Designing a minibinder against a nucleoside 2-deoxyribosyltransferase

A beta strand at the edge of a protein offers backbone hydrogen bonds to a partner, but water can make those just as well. A binder also has to fit the side chains around the strand, and at this site they were a mixed set: a run of isoleucines surrounded by lysines and arginines, with acidic residues among them. The target was nucleoside 2-deoxyribosyltransferase from Candidatus Pacearchaeota, possibly a single domain of it, and the binder was an 89-residue miniprotein.

Target sequence: MKIQLAYKFTGENKEELQEILQKVIELLRDKGHETYAPIFDFSYEGKTKEEIYTGTLDKLDESDAMFVLIRGEEKSEGMLVELGYAIAKKKKIILAIKKGIESRTRYYAQIIIEFRDIPDMLNKLKKLEIR

Starting binder: MKLKFPENNTLEKEIEIGDYGYELRLTAKKEDDYYIFTAQATINGKILEEFAQIYDADDEEKAEKKFKEFRDNVVAQAKEALEDYVKEQ

The predicted pose of the binder on its target:
Amino acid sequence: MKIQLAYKFTGENKEELQEILQKVIELLRDKGHETYAPIFDFSYEGKTKEEIYTGTLDKLDESDAMFVLIRGEEKSEGMLVELGYAIAKKKKIILAIKKGIESRTRYYAQIIIEFRDIPDMLNKLKKLEIR
Amino acid sequence: MKLKFPENNTLEKEIEIGDYGYELRLTAKKEDDYYIFTAQATINGKILEEFAQIYDADDEEKAEKKFKEFRDNVVAQAKEALEDYVKEQ
């Protein structure tokens, strides 16, 4: 499958987030999937804000699934807009969500990984079949 | 559905959903620290949708409650997938 990653970016530690997402990408690629993550794969050079915000949706149109990472209570407008788009387009939703966080996103996901911390999430992701 | 784990810590069950031979195969597996719930929705052997949930708890009573919630959510989603499949035919 082609899998687009979605995550909260604003207010996060960029280096920490990149490290987490790189490990997720490696696991998904080891399972035979292709990945797209804006933090690594999107070029911002010469683009307007409108082009930046809509460009992620264009890539999502090309994708089969969306991998969503929720590790905190704080909401992300960008992630939620992308998720709403993916739901409307009937994309497969893979949700990795930290234990104890309530979110209606659980009701739209086909795959839910409840995790205690990031090493635990990666271990659980490794064990699941994602088709 | 009652959830009672055997010695091999794996349960499987098939149920029919709707009127047209739409089947849901449910699996619950007990690990050391968590449970893996899976489901596969099929119509006439064709896979329409696959589901999974990892529930992080080591409590069989709570896991039974969570598996029932998983089943109910999967049934609802599988029913919607069937409606979409029928519309596309």

Every structure and effect on binding here was a computational prediction, and nothing was measured.

In the starting model, the binder's fourth strand lay alongside the target's, with binder Ala52 and Ile54 making backbone hydrogen bonds to target Gln110, Ile112 and Glu114. The binder's helix reached target Lys90, Ala109 and Gln110. A script chose the substitutions, and each variant was built on the running best and compared with it, beginning with the starting design.

1. Changing isoleucine 54 to histidine sharply lowered predicted affinity for the target. Binder Ile54 had sat in the paired strand, its side chain resting against target Leu128 and Lys124. With histidine there, the binder could not be placed reliably. A polar ring was probably a poor substitute for a branched hydrocarbon in this greasy spot, and isoleucine stayed.

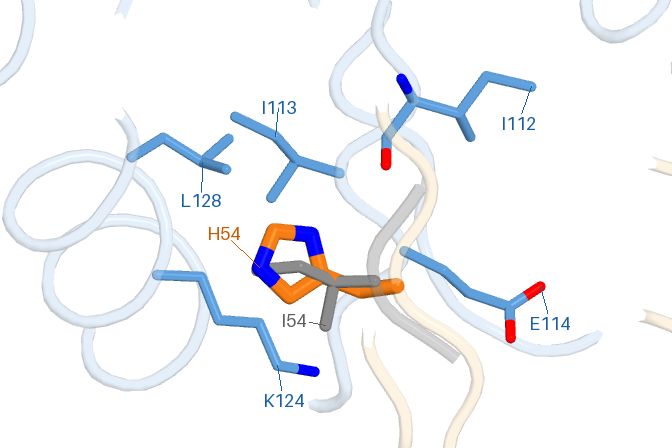
Isoleucine 54 to histidine near target Ile112, Lys124 and Leu128, with the old side chain gray, the new one orange and target residues blue. Only one of the repeated predictions is pictured each time, with dashes for its possible hydrogen bonds; the description keeps to bonds found in a majority of the models.

2. Carrying phenylalanine 51 to arginine, the modelled complex appeared about as stable as the running best. Both side chains lay against target Gln110, arginine perhaps using its long stem and flat tip in place of the ring. The binder's helix lost hydrogen bonds from Gln77 and a salt bridge from Glu80 without evident cost. The substitution was not kept.

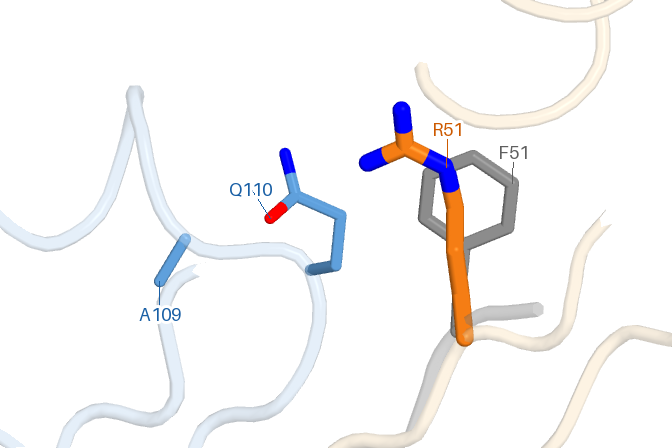
Phenylalanine 51 to arginine, with target Ala109 and Gln110.

3. After glutamate 49 to aspartate and glutamate 50 to glutamine, the predicted interface was plausibly less stable. At the near end of the pairing strand, the shorter binder Asp49 no longer reached target Gln110. Binder Gln50 still touched target Arg131 but, being neutral, gave up the salt bridge. Either loss could have mattered, and both glutamates remained.

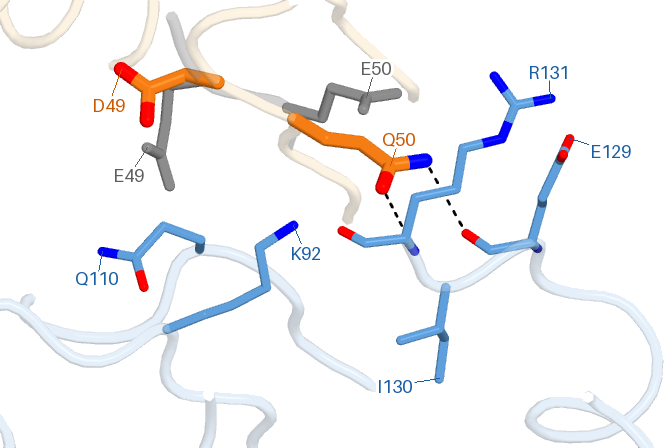
Glutamate 49 to aspartate and glutamate 50 to glutamine, with target Lys92, Gln110 and Arg131.

4. Tyrosine 34 to phenylalanine against the running best was roughly a tie in predicted binding. From the binder's third strand, Tyr34 had leaned on target Lys124 and hydrogen bonded to Lys127. Phenylalanine kept the first contact and lost the second, suggesting that the hydroxyl added little on this helical face of the target. Tyrosine was retained.

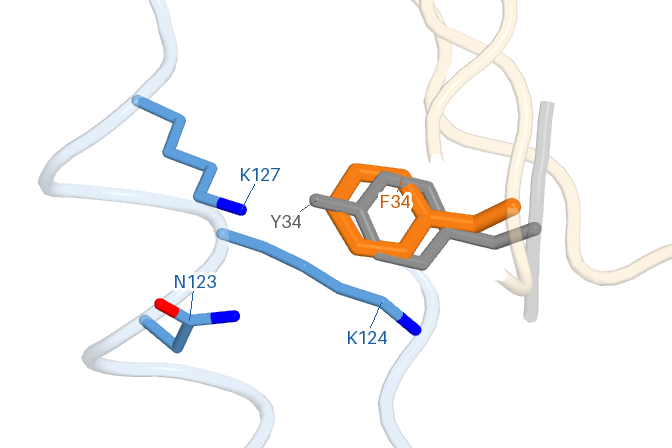
Tyrosine 34 to phenylalanine, with target Asn123, Lys124 and Lys127.

5. Changing glutamine 53 to phenylalanine was favorable for predicted binding. Binder Gln53, between the residues that paired with the target's backbone, had touched target Ile112. Phenylalanine covered Ile112 and extended to target Glu114. A broad nonpolar ring probably suited the isoleucine surface better than an amide did, and this variant became the running best.

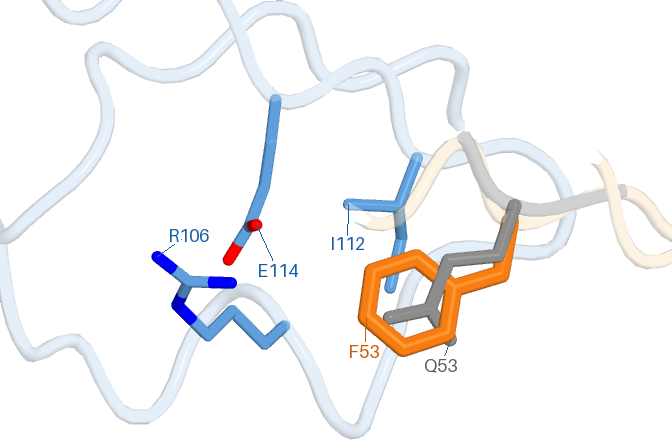
Glutamine 53 to phenylalanine, with target Arg106, Ile112 and Glu114.

6. With the new running best as the baseline, aspartate 33 to phenylalanine left predicted affinity about level. In that baseline, binder Asp33 reached from a loop to form a salt bridge with target Arg116, whereas phenylalanine found no lasting partner. The bridge may have been worth little, as is common for charge pairs exposed to water, though contacts also shifted elsewhere. The substitution was dropped.

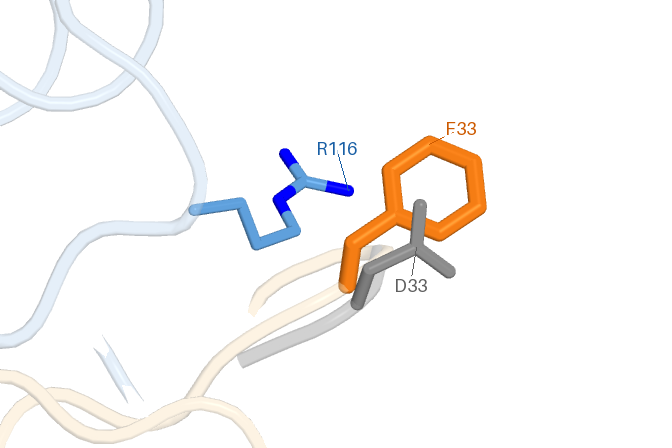
Aspartate 33 to phenylalanine, with target Arg116.

7. Carrying glutamate 50 to proline and isoleucine 54 to glutamate, the complex appeared far less stable in the prediction than the running best. Binder Glu50 had touched target Arg131, and Ile54 had nestled against target Ile113, Lys124 and Leu128. No trustworthy binding arrangement emerged for the variant. Proline can disrupt a strand, and glutamate put a charge into a nonpolar patch, so either could have been responsible. Neither was kept.

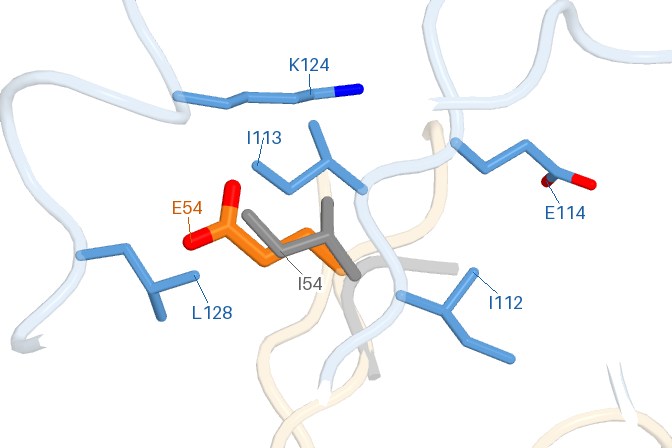
Isoleucine 54 to glutamate, with target Ile113, Lys124 and Leu128.

8. The modelled interface after aspartate 56 to threonine was plausibly more stable. At the far end of the pairing strand, binder Asp56 had formed salt bridges with target Lys99, Arg116 and Lys124, but had also sat close to the like charge of target Asp120. Threonine traded the bridges for hydrogen bonds to Arg116 and Lys124. Relief of the repulsion, together with threonine's preference for strands, may have outweighed the lost attraction. This became the running best.

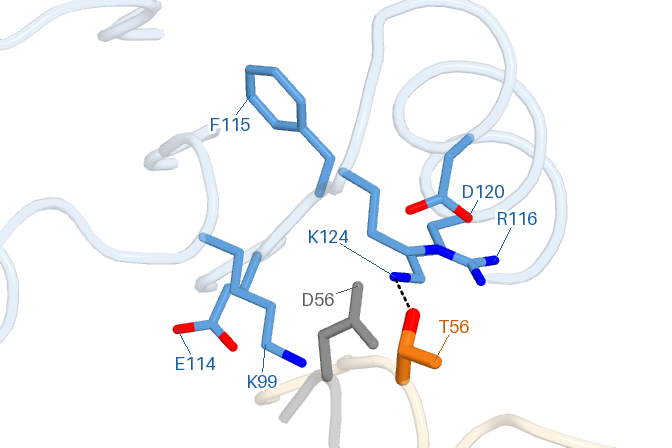
Aspartate 56 to threonine, with target Lys99, Arg116, Asp120 and Lys124.

9. Phenylalanine 70 to tryptophan against the running best came out about even in predicted binding. Neither ring, on the binder's helix, made sustained contact with the target. Some charge pairs rearranged elsewhere, including a new salt bridge from binder Asp58 to target Lys99, with no apparent net benefit. Phenylalanine stayed.

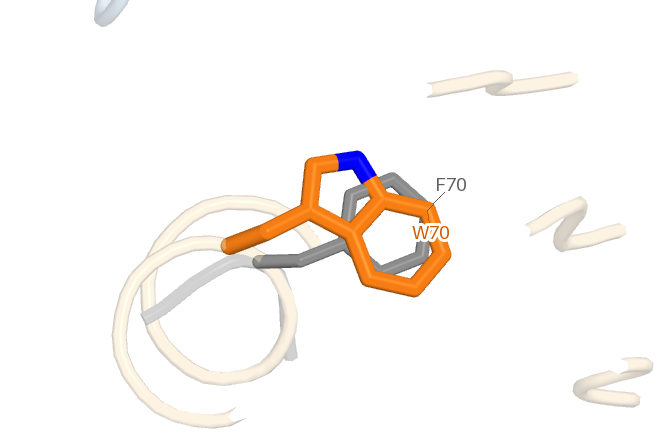
Phenylalanine 70 to tryptophan, with no target residue close enough to draw.

10. Changing phenylalanine 53 to leucine was strongly unfavorable for predicted binding. Leucine still touched target Ile112, as phenylalanine had, so the local contacts did not explain the size of the drop. Farther along the strand, binder Glu49 lost its hold on target Lys92 and Gln110. The ring may have seated the strand in a way that a smaller, branched side chain could not, and Phe53 remained.

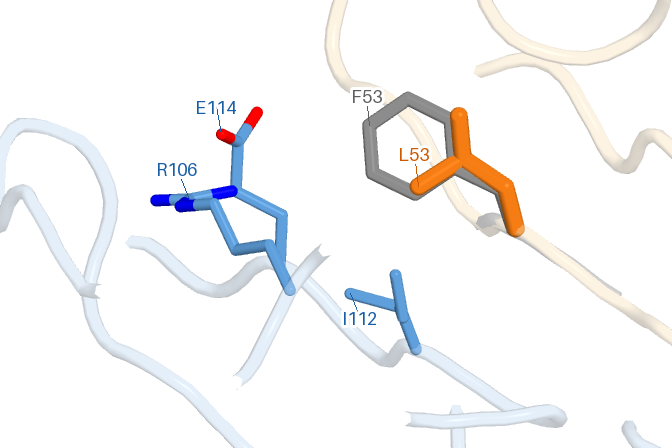
Phenylalanine 53 to leucine, with target Arg106, Ile112 and Glu114.

11. Relative to the running best, tyrosine 34 to glutamine with phenylalanine 53 to tryptophan lowered predicted affinity. Binder Gln34 still touched target Lys124 and hydrogen bonded to Lys127, but lacked the hydrogen bond that tyrosine had made to target Asp120 in the running best. Binder Trp53 stayed on target Ile112, while neighboring Ala52 lost contact with target Ile111. The larger ring may have nudged the strand, or losing the tyrosine ring may have hurt. The pair was discarded without separating the two.

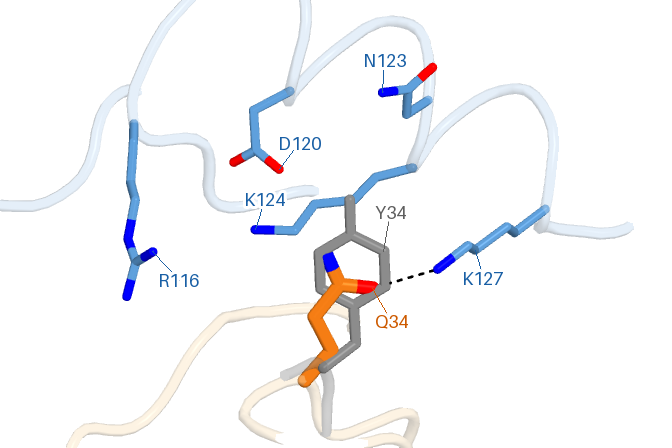
Tyrosine 34 to glutamine, with target Asp120, Lys124 and Lys127.

12. With phenylalanine 51 to leucine and threonine 56 to leucine, the computed complex appeared much less stable than the running best. Binder Phe51 had rested on target Gln110, and Thr56 had hydrogen bonded to target Arg116 and Lys124. The prediction no longer settled on a dependable placement. Leucine's side chain could not replace those hydrogen bonds, and it also removed the flat surface at position 51, so the cause was ambiguous. Neither substitution went forward.

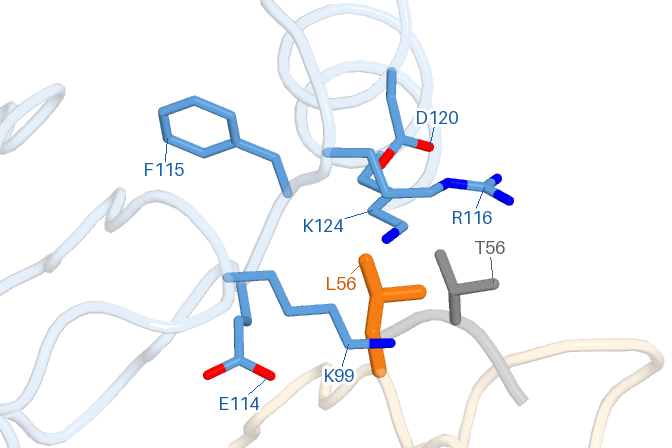
Threonine 56 to leucine, with target Lys99, Arg116, Asp120 and Lys124.

13. Following glutamate 50 to threonine and phenylalanine 53 to leucine, the predicted interface was plausibly less stable. Binder Thr50 gave up the salt bridge to target Arg131 but hydrogen bonded to the backbone of target Glu129 and Arg131, and the binder shifted position. Its Leu53 still touched target Ile112. The drop was smaller than with Leu53 alone, so the new contacts may have compensated in part. The running best was unchanged.

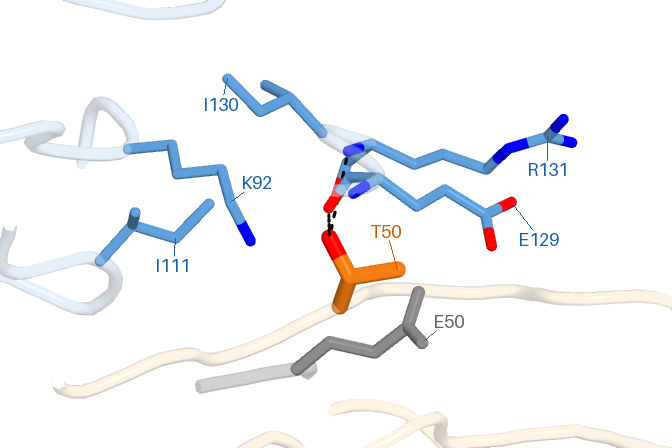
Glutamate 50 to threonine, with target Lys92, Glu129 and Arg131.

14. Lysine 13 to alanine against the running best was essentially a draw for predicted binding. This position on the binder's first strand had no persistent contact with the target before or after, which probably explained why removing its charge mattered so little. Lysine was left in place.

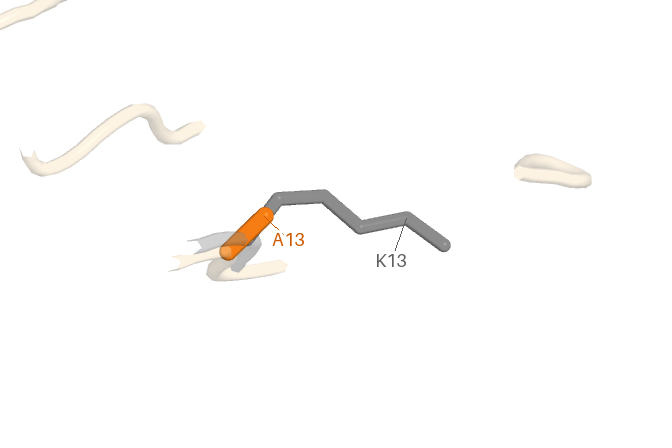
Lysine 13 to alanine, with no target residue near enough to show.

15. Changing phenylalanine 51 to histidine was unfavorable for predicted binding. Histidine still lay against target Gln110, but nearby binder Glu49 lost its contacts with target Lys92 and Gln110. Since arginine had been tolerated here in an earlier background, polarity alone was an unlikely explanation. The smaller ring may have supported this end of the strand less well. Phe51 was kept.

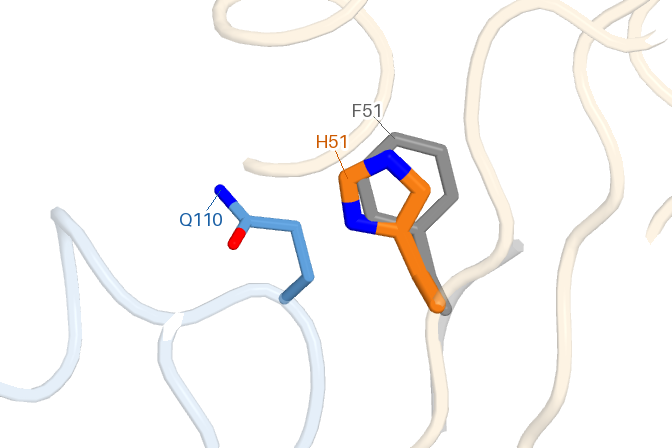
Phenylalanine 51 to histidine, with target Gln110.

16. Compared with the running best, glutamate 49 to glutamine held predicted affinity near baseline. Binder Glu49 had formed a salt bridge with target Lys92 and rested against Gln110, while glutamine only grazed Gln110. These contacts therefore looked dispensable, and their loss alone was unlikely to explain the drops in variants 10 and 15. The substitution was not adopted.

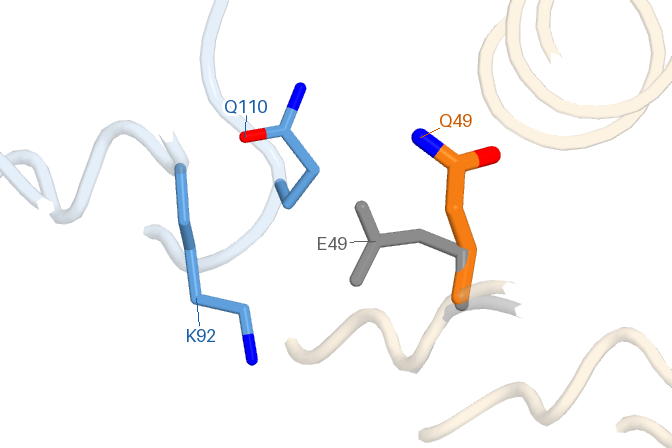
Glutamate 49 to glutamine, with target Lys92 and Gln110.

17. Carrying asparagine 8 to glutamate and lysine 66 to arginine, the modelled complex appeared more stable than the running best. Binder position 8, in a loop, made no regular contact with the target in either form. On the binder's helix, Arg66 kept the salt bridge that lysine had made to target Glu114, while coming close to the like charge of target Arg106. Arginine can grip a carboxylate well, and the added glutamate may have suited the generally positive site, but the contacts did not explain the gain and neither substitution was tested alone. Both were carried forward.

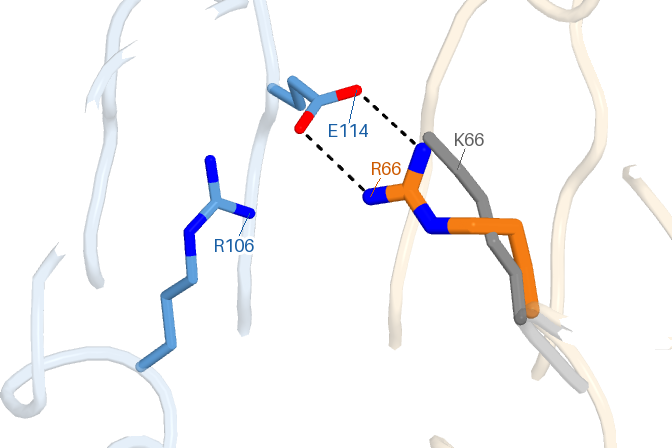
Lysine 66 to arginine, with target Arg106 and Glu114.

Variant 17 was the best design overall, with far better predicted binding than the start and a confidently modelled interface. It carried glutamine 53 to phenylalanine, aspartate 56 to threonine, asparagine 8 to glutamate and lysine 66 to arginine.

Final binder: MKLKFPEENTLEKEIEIGDYGYELRLTAKKEDDYYIFTAQATINGKILEEFAFIYTADDEEKAEKRFKEFRDNVVAQAKEALEDYVKEQ

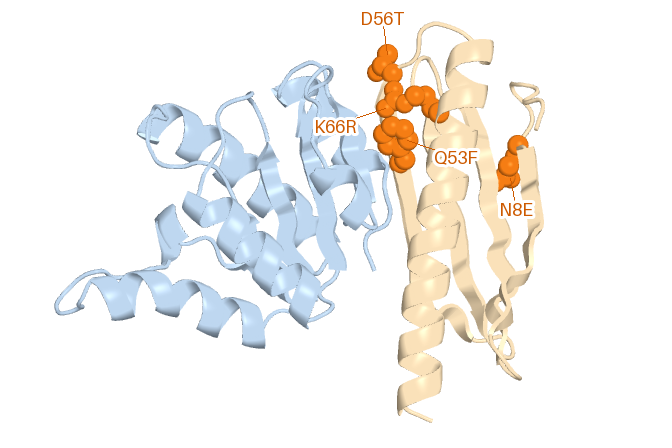
The final complex, with the target pale blue, the binder pale orange and the side chains that differ from the start as orange spheres.

For this target, the predictions favored an intact binder strand pairing through Ala52 and Ile54 with the target backbone from Gln110 to Glu114. Binder position 54 was best left as a nonpolar isoleucine against target Ile113, Lys124 and Leu128, since both variants with a polar or charged residue there fared very badly. Position 53 favored phenylalanine over target Ile112, ahead of glutamine and well ahead of leucine. Position 51 accepted phenylalanine or arginine against target Gln110, but did worse with histidine. Position 56 favored a small, neutral hydrogen bonder over an acid beside target Arg116, Lys124 and Asp120.

Around that core, the best model had an aromatic ring at binder position 34 against target Lys124, and arginine at 66 paired with target Glu114, though the separate value of each was uncertain. The salt bridges from binder Asp33 and Glu49 could each be lost with little predicted cost. The predictions argued against polar side chains in the hydrophobic patch, smaller replacements for the strand's phenylalanines, and placing an acid among the target's positive charges without checking for a negative neighbor.